Our starting design is a nanobody of 120 residues, and it sits against a Rieske domain-containing protein from Bradyrhizobium using all three CDR loops and part of its framework.

Here is the target: MVDDHLPGDSAGSHGLWFPVCDFKRLVDAGIVPVRVAGLDLVLMASEGGAFACERACPHEQADLAGGRVSGGRLFCPRHAASFYLTDGAVSSGWQIRPLRLYPVRVERGEVLIDAAALKSAGEG

And here is the starting binder: QVQLVESGGGVVQPGRSLRLSCAASGFTESINAMGWYRQAPGKQRELVASIVKKYDTTNYADSVKGRFTISRDNSKNTMYLQMNSLKPEDTAVYYCATVKREIIDIGVYWGQGTQVTVSS

Modelled complex:
Amino acid sequence: MVDDHLPGDSAGSHGLWFPVCDFKRLVDAGIVPVRVAGLDLVLMASEGGAFACERACPHEQADLAGGRVSGGRLFCPRHAASFYLTDGAVSSGWQIRPLRLYPVRVERGEVLIDAAALKSAGEG
Amino acid sequence: QVQLVESGGGVVQPGRSLRLSCAASGFTESINAMGWYRQAPGKQRELVASIVKKYDTTNYADSVKGRFTISRDNSKNTMYLQMNSLKPEDTAVYYCATVKREIIDIGVYWGQGTQVTVSS
Repeated sequence: MVDDHLPGDSAGSHGLWFPVCDFKRLVDAGIVPVRVAGLDLVLMASEGGAFACERACPHEQADLAGGRVSGGRLFCPRHAASFYLTDGAVSSGWQIRPLRLYPVRVERGEVLIDAAALKSAGEG
Repeated sequence: QVQLVESGGGVVQPGRSLRLSCAASGFTESINAMGWYRQAPGKQRELVASIVKKYDTTNYADSVKGRFTISRDNSKNTMYLQMNSLKPEDTAVYYCATVKREIIDIGVYWGQGTQVTVSS
């Protein structure tokens, strides 16, 4: 299988995909905060793709909107921890849970999120 | 706030049809996407059909393509799911959902659900 899917699967366009950000804007900004279905998230651009995760760092609730993206990782603005954008795994040396990721897509120049699926991912 | 009320569920034999309705009330003007989800006992909730106003597109789960049709009547703020050729595998609670852009948030609203049971 050549095209690995983002969280939320590549075989399905199944979802209530809703545009949340212009992709060029996201690339230019690097990180864009959004609020979807009552959840505070950040959107990120990396290596030609888009990603979404929880806004509060799992460690001490640092605001990840103030972080930076480099080399496929999101760096916490307050601590040396970083998280891989593909699976949320934390950099070595840290005893914290993986960063929670949310599926996004880029279609027609827009970043889309499956907003209705956010409640099924663990919070309603 | 948006409130959603589903109706039209029931018990039917395989091969028959049902039409579900989802009536929206409240601040409905900016609803940009609507859909039907279903959840069978012990299963994860799954999208069945959706309609996105901005792109004027509909989408269907593979298991229902050709049998189910989503539509809407904007004058009544109502979305419909026409379910033809029902199978026992379609048995579930069916929920409607809407997504709308709000000032600081993208809101998601759910109905309470309507039971559909397909059995002989």

Numbering runs sequentially along each chain and follows no antibody scheme. Every structure and binding outcome here is a computed prediction, with nothing measured in an assay.

At the centre are the target's Leu16 and Phe18, covered by the binder's Asn32, Ala33 and Val99. In CDR3, Arg101 and Ile106 also lean on target Phe18, while Asp105 forms a salt bridge with target Arg35. CDR2 meets the target's Arg108 and Glu110, and the framework rests against its His14 loop and Ala116 helix.

Carrying V99W/R101W, our first mutant is predicted to bind far more weakly than the start. Binder Val99 fits among target Leu16, Phe18 and Ala115, and binder Arg101 hydrogen bonds to the backbone of target Pro19. The mutant has no reliable pose, so we can only infer that two indole rings overcrowd this area. The start remains the running best.

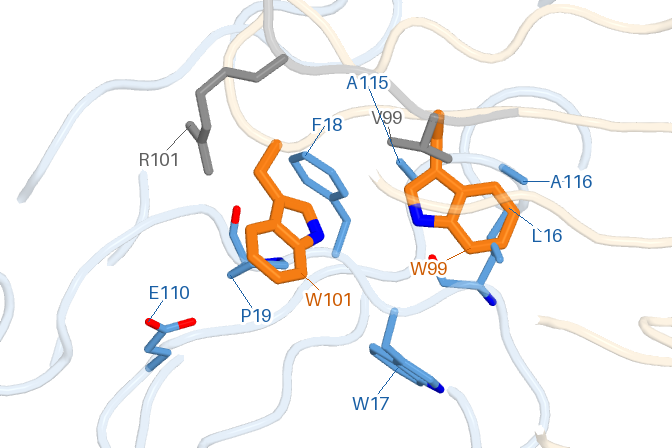
V99W/R101W laid onto the earlier pose near target Leu16, Phe18 and Pro19, with old side chains gray, new ones orange and target residues blue. In every panel, a dashed line is a polar contact in that particular model; a bond that most other predictions lack is treated as absent in the text.

When Y55H/A97I/I106R is introduced, predicted binding falls sharply, and no dependable pose emerges. In the running best, Tyr55 hydrogen bonds to target Glu110, Ala97 grazes target Leu16, and Ile106 nestles against target Phe18, Val20 and Val36. A charge in that greasy patch is a plausible problem, though the three changes cannot be separated.

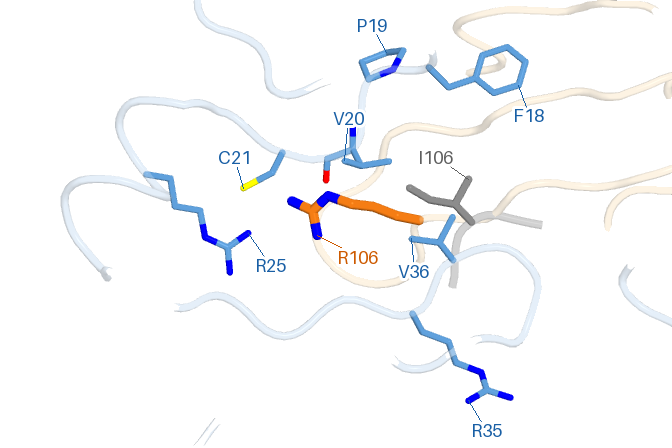
I106R beside target Phe18, Val20 and Val36.

Relative to the running best, N32W/V99F greatly weakens the modelled association. Both original side chains touch target Phe18. Aromatic partners for a phenylalanine may sound attractive, but this mutant cannot be placed with confidence, perhaps because two large rings compete for the same space.

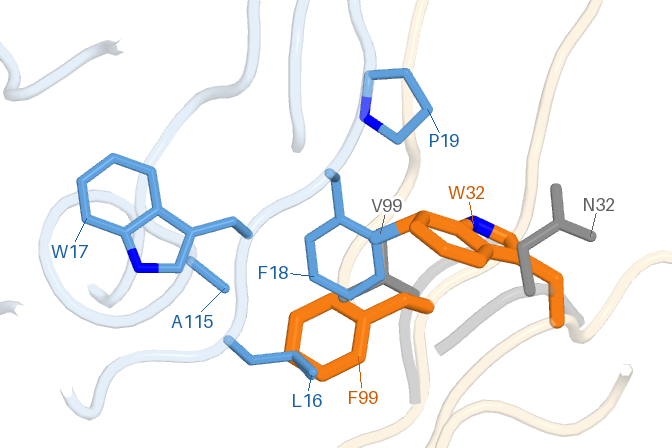
N32W/V99F around target Leu16 and Phe18.

If R101K/D105I/I106E goes ahead, the running best is expected to remain much the better binder. The binder's Asp105 pairs with target Arg35 and hydrogen bonds to the target backbone from Val36 to Gly38, and an isoleucine side chain can do neither. Glutamate brings charge to the hydrophobic site of binder Ile106, while lysine offers fewer hydrogen bond donors than arginine. With no trustworthy pose, any of these could contribute.

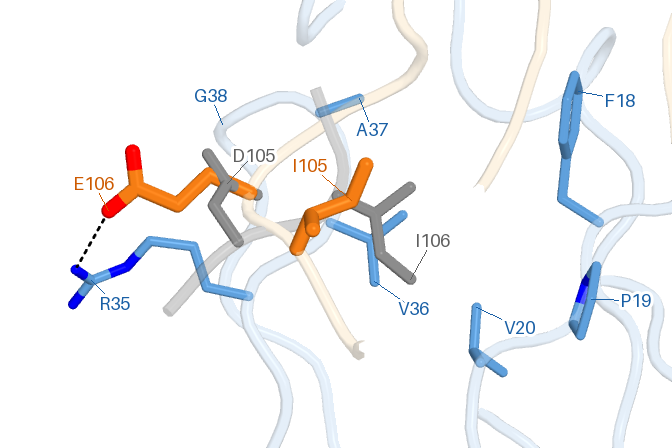
D105I and I106E with target Phe18, Arg35 and Val36.

Carrying Y55L/I104S, the nanobody is predicted to bind more strongly than the running best. Binder Tyr55 lies on target Arg108 and bonds to Glu110; its leucine replacement instead meets target Leu112 and makes a backbone hydrogen bond to Arg108. Next door, binder Lys54 gains contact with target Pro19. Position 104 only brushes target Arg35 either way, so the contacts point toward better hydrophobic packing in CDR2, without proving it. We carry both changes forward.

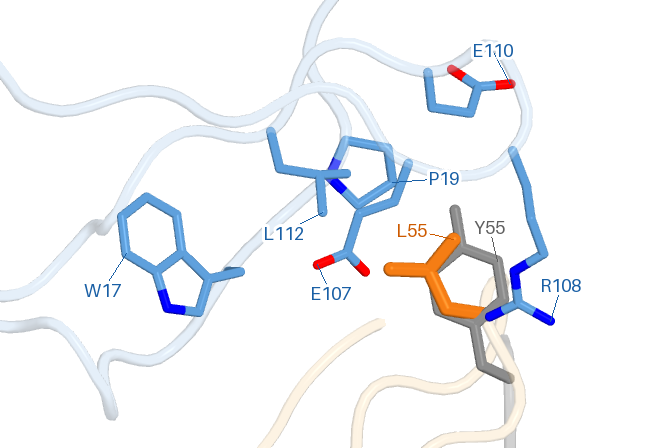
Y55L among target Pro19, Arg108, Glu110 and Leu112.

When V99F/S104E enters this new running best, computed binding is much weaker. Glutamate at binder position 104 might in principle reach target Arg35, but there is no credible pose to support that. The likelier influence, by inference, is again a ring where the compact valine fits beside target Leu16 and Phe18.

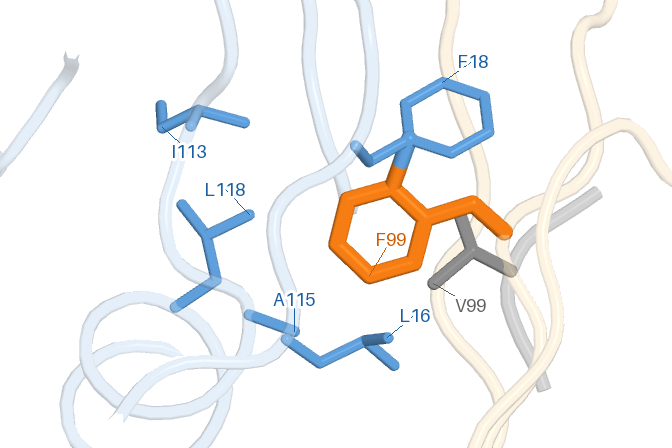
V99F near target Leu16, Phe18 and Ala115.

Relative to the running best, S30G/N32Y strengthens the predicted association. Where binder Asn32 touches only target Phe18, Tyr32 also covers Pro19 and hydrogen bonds to its backbone. The pose shifts: framework Tyr37 and Leu47 take over target Leu16 from binder Ala33 and Val99, Tyr37 bonds to target Asp114, and binder Arg101 comes off Phe18. Position 30 has no stable contact before or after, so any contribution from glycine is unexplained. Both changes stay.

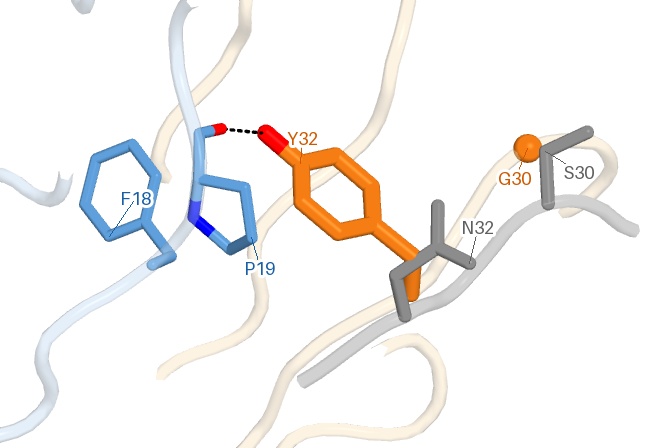
S30G/N32Y with target Phe18 and Pro19.

If we make D56E/V108T, the running best is expected to bind far better than the mutant, which finds no convincing pose. Binder Asp56 only skims target Arg108, whereas binder Val108 lies against target Phe18 and Ala37. Threonine keeps valine's shape but swaps a methyl for a hydroxyl, which may be costly on a nonpolar surface.

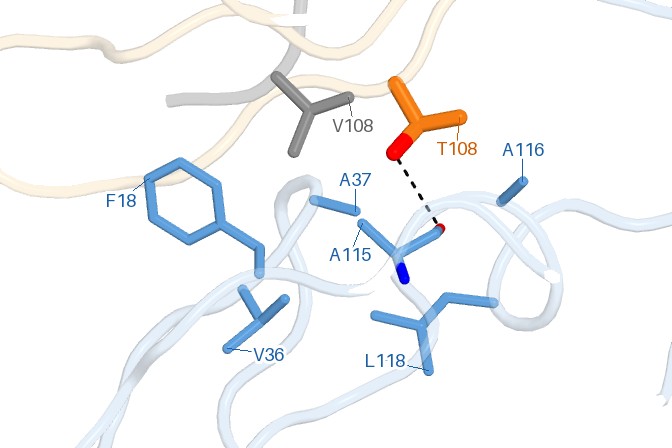
V108T beside target Phe18, Ala37 and Ala115.

Carrying Y32W/I51V/I106E, the binder is predicted to be far weaker, and its placement is uncertain. Tryptophan removes the hydroxyl of binder Tyr32 near target Pro19, and binder Ile51 has only a glancing contact with target Leu16 to lose. Glutamate at 106 again offers a carboxylate to target Phe18, Val20 and Val36, whose side chains probably cannot repay it for shedding water.

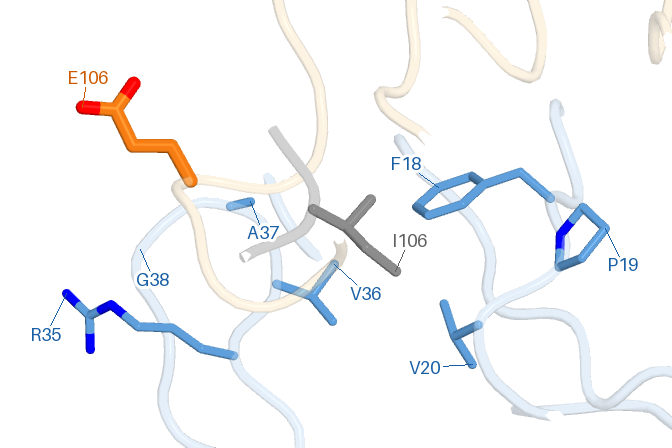
I106E laid onto the earlier pose, near target Phe18, Val20 and Val36.

When L55A/V99Y is introduced, modelled binding drops steeply. By now binder Leu55 touches target Pro19, Arg108, Glu110 and Leu112, a spread that alanine is probably too short to cover. Tyrosine meanwhile adds bulk where binder Val99 meets target Phe18. No reliable pose tells us whether a gap or crowding matters more.

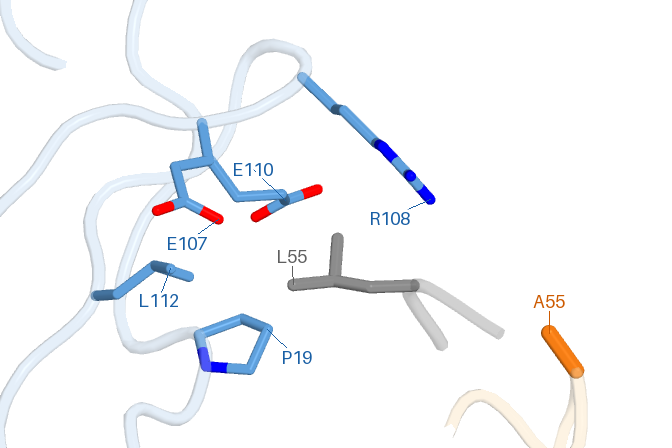
L55A laid onto the earlier pose, among target Pro19, Arg108, Glu110 and Leu112.

Relative to the running best, S50K/I51M greatly weakens the computed association. Here we do have a pose. Binder Lys50 keeps serine's contact with target Leu16 and adds a hydrogen bond to the Gly15 backbone, while binder Met51 makes no lasting contact. But the binder shifts, and its Tyr37, Leu47 and Val52 lose target Asp114, Leu16 and Pro19 respectively. Gains at binder Val99 and Asp105 apparently do not compensate.

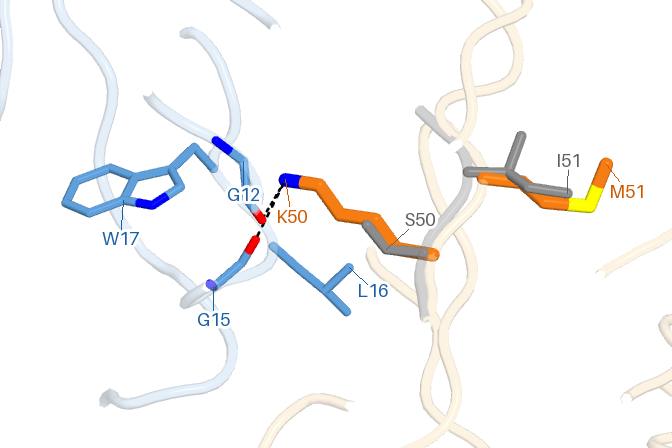
S50K/I51M near target Gly15, Leu16 and Trp17, with the old binder laid onto the new pose.

If D56E/V108S goes ahead, the running best keeps a wide lead in predicted binding. Serine is smaller and more polar than binder Val108, so it presumably covers target Phe18 and Ala37 poorly, although the mutant gives no firm pose. Notice that D56E accompanies both serine and threonine, so we cannot clear it of blame.

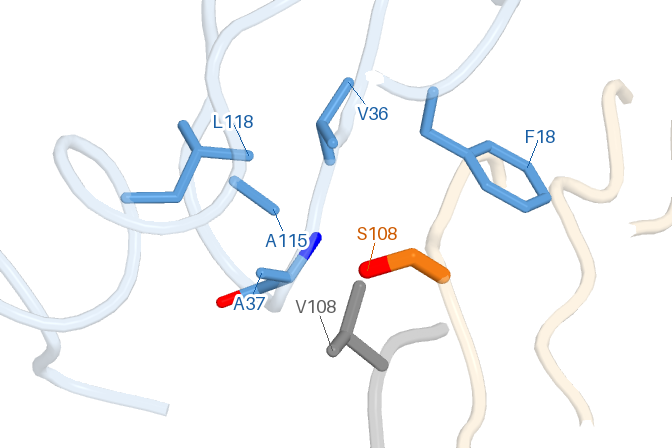
V108S beside target Phe18, Ala37 and Ala115.

Carrying S50R/I51F, the nanobody is expected to bind far less well than the running best. Binder Arg50 reaches beyond target Leu16 to Trp17 and bonds to the Gly15 backbone, but it also brings its positive charge close to target Arg105. Binder Phe51 finds no steady partner, the pose moves, and binder Leu55 loses target Pro19. Repulsion and displacement may outweigh the added contacts.

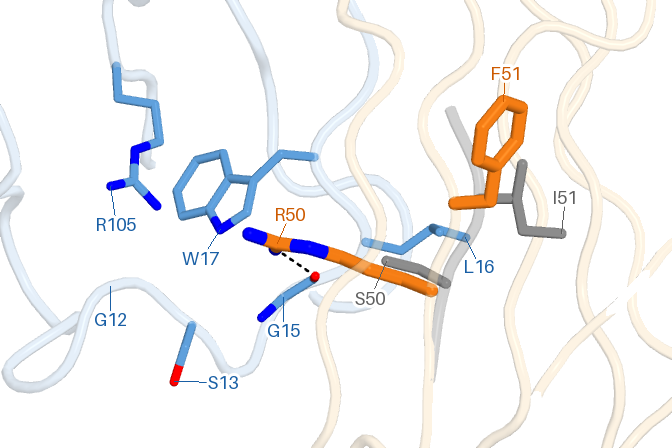
S50R/I51F with target Gly15, Leu16, Trp17 and Arg105.

When M34L/V99W/S104E is introduced, predicted binding is greatly weakened, leaving no clear pose. Binder Met34 and Ser104 hardly reach target Leu16 and Arg35 respectively. Suspicion therefore falls on the tryptophan replacing binder Val99 against target Phe18, in keeping with the other aromatic side chains tried there.

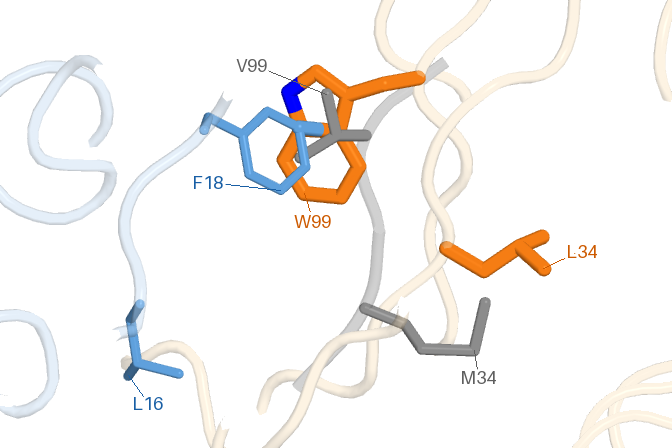
M34L and V99W near target Leu16 and Phe18.

Relative to the running best, I106T/V108I severely weakens the modelled association. Threonine offers target Phe18, Val20 and Val36 less nonpolar surface than binder Ile106 does, and isoleucine at 108 adds a carbon beside target Phe18 and Ala37. Either modest change might unsettle CDR3; without a dependable pose, we cannot say which.

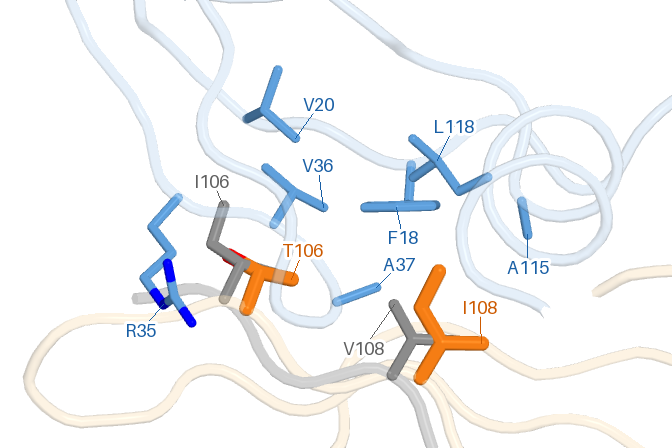
I106T/V108I among target Phe18, Val20, Val36 and Ala37.

If Y32E/T57S/V99A goes ahead, the running best is predicted to be outperformed as a binder. Binder Glu32 gives up tyrosine's hydrogen bond but still lies on target Phe18 and Pro19. Binder Ser57 bonds to target Glu107, where threonine merely grazes Arg108, and binder Ala99 keeps valine's contact with target Phe18.

The binder also resettles. Its Ala33 now meets target Leu16 and Phe18, and its Ser50 bonds to the backbone of target Gly15. In exchange, its Tyr37, Leu47 and Leu55 let go of target Asp114, Leu16 and Pro19 respectively. A smaller residue at 99 may let CDR1 sit closer, but the credit belongs to the three changes together, and all are kept.

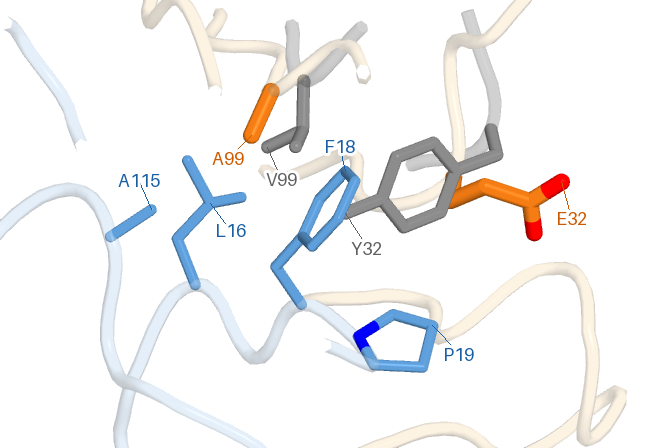
Y32E and V99A near target Leu16, Phe18 and Pro19.

Carrying A33M/L55H, the nanobody is expected to bind far more weakly than the new running best. Binder Met33 trades alanine's contact with target Leu16 for Trp17 and Pro19, keeping Phe18. Binder His55 retains none of leucine's contacts with target Glu107, Arg108, Glu110 and Leu112. As the pose shifts, binder Val108 gains target Ala37, but binder Glu32, Tyr37 and Leu47 each lose a partner. Methionine may pry the surfaces apart, or histidine may fit poorly.

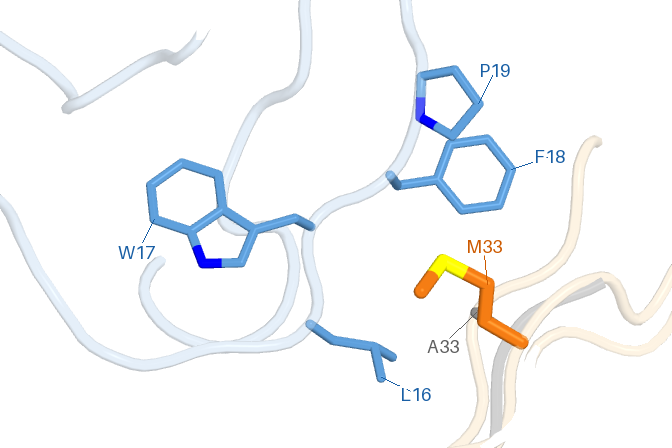
A33M near target Leu16, Trp17, Phe18 and Pro19, with the old binder laid onto the new pose.

When R101F/V108F is introduced, computed binding is much reduced. Binder Phe101 stays on target Phe18 but loses arginine's hydrogen bonds to the Pro19 and Val20 backbone. Binder Phe108 spreads beyond target Ala115 to Leu16, Ala116 and Lys119, while binder Trp110 comes off Ala116. The extra packing apparently cannot make up for these losses.

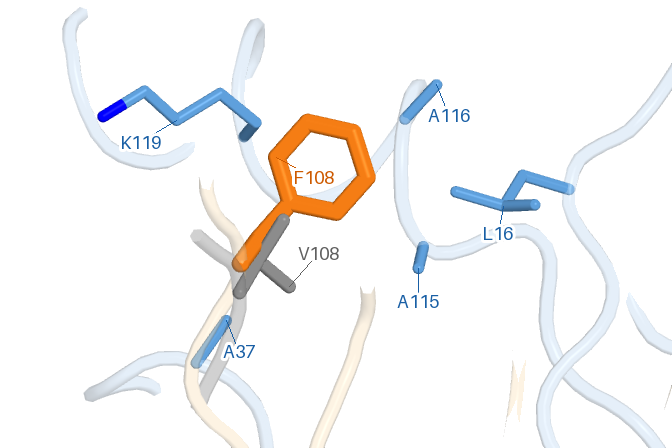
V108F among target Leu16, Ala115, Ala116 and Lys119.

Our best design overall therefore carries S30G/N32E/Y55L/T57S/V99A/I104S. It is predicted to bind far better than the start, and its interface is modelled with confidence.

Here is its sequence: QVQLVESGGGVVQPGRSLRLSCAASGFTEGIEAMGWYRQAPGKQRELVASIVKKLDSTNYADSVKGRFTISRDNSKNTMYLQMNSLKPEDTAVYYCATAKREISDIGVYWGQGTQVTVSS

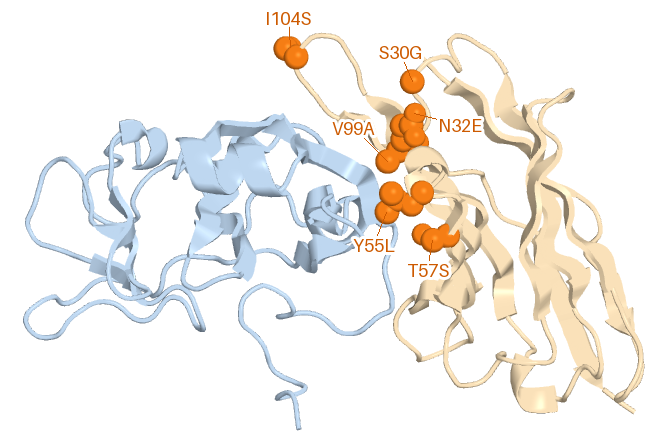
The whole final complex, with the target pale blue, the binder pale orange and side chains that differ from the start as orange spheres.

So what does this target want? The predictions favor small side chains over target Leu16 and Phe18, with alanine at binder positions 33 and 99. Binder position 32 accepts tyrosine or glutamate across target Phe18 and Pro19. In CDR3, they favor Arg101 bonding to the target backbone, Asp105 pairing with target Arg35, and aliphatic Ile106 and Val108 on nonpolar ground. In CDR2, they favor a small Ser50, Lys54 opposite target Glu110, Leu55 against target Leu112 and Ser57 beside target Glu107. Framework Tyr37, Leu47 and Trp110 complete the interface.

Because the changes come in groups, the cautions are inferences. The predictions favor avoiding aromatic rings at binder positions 99 and 101, long basic side chains at 50, extra bulk at 33 and 108, and polar side chains at 106 and 108.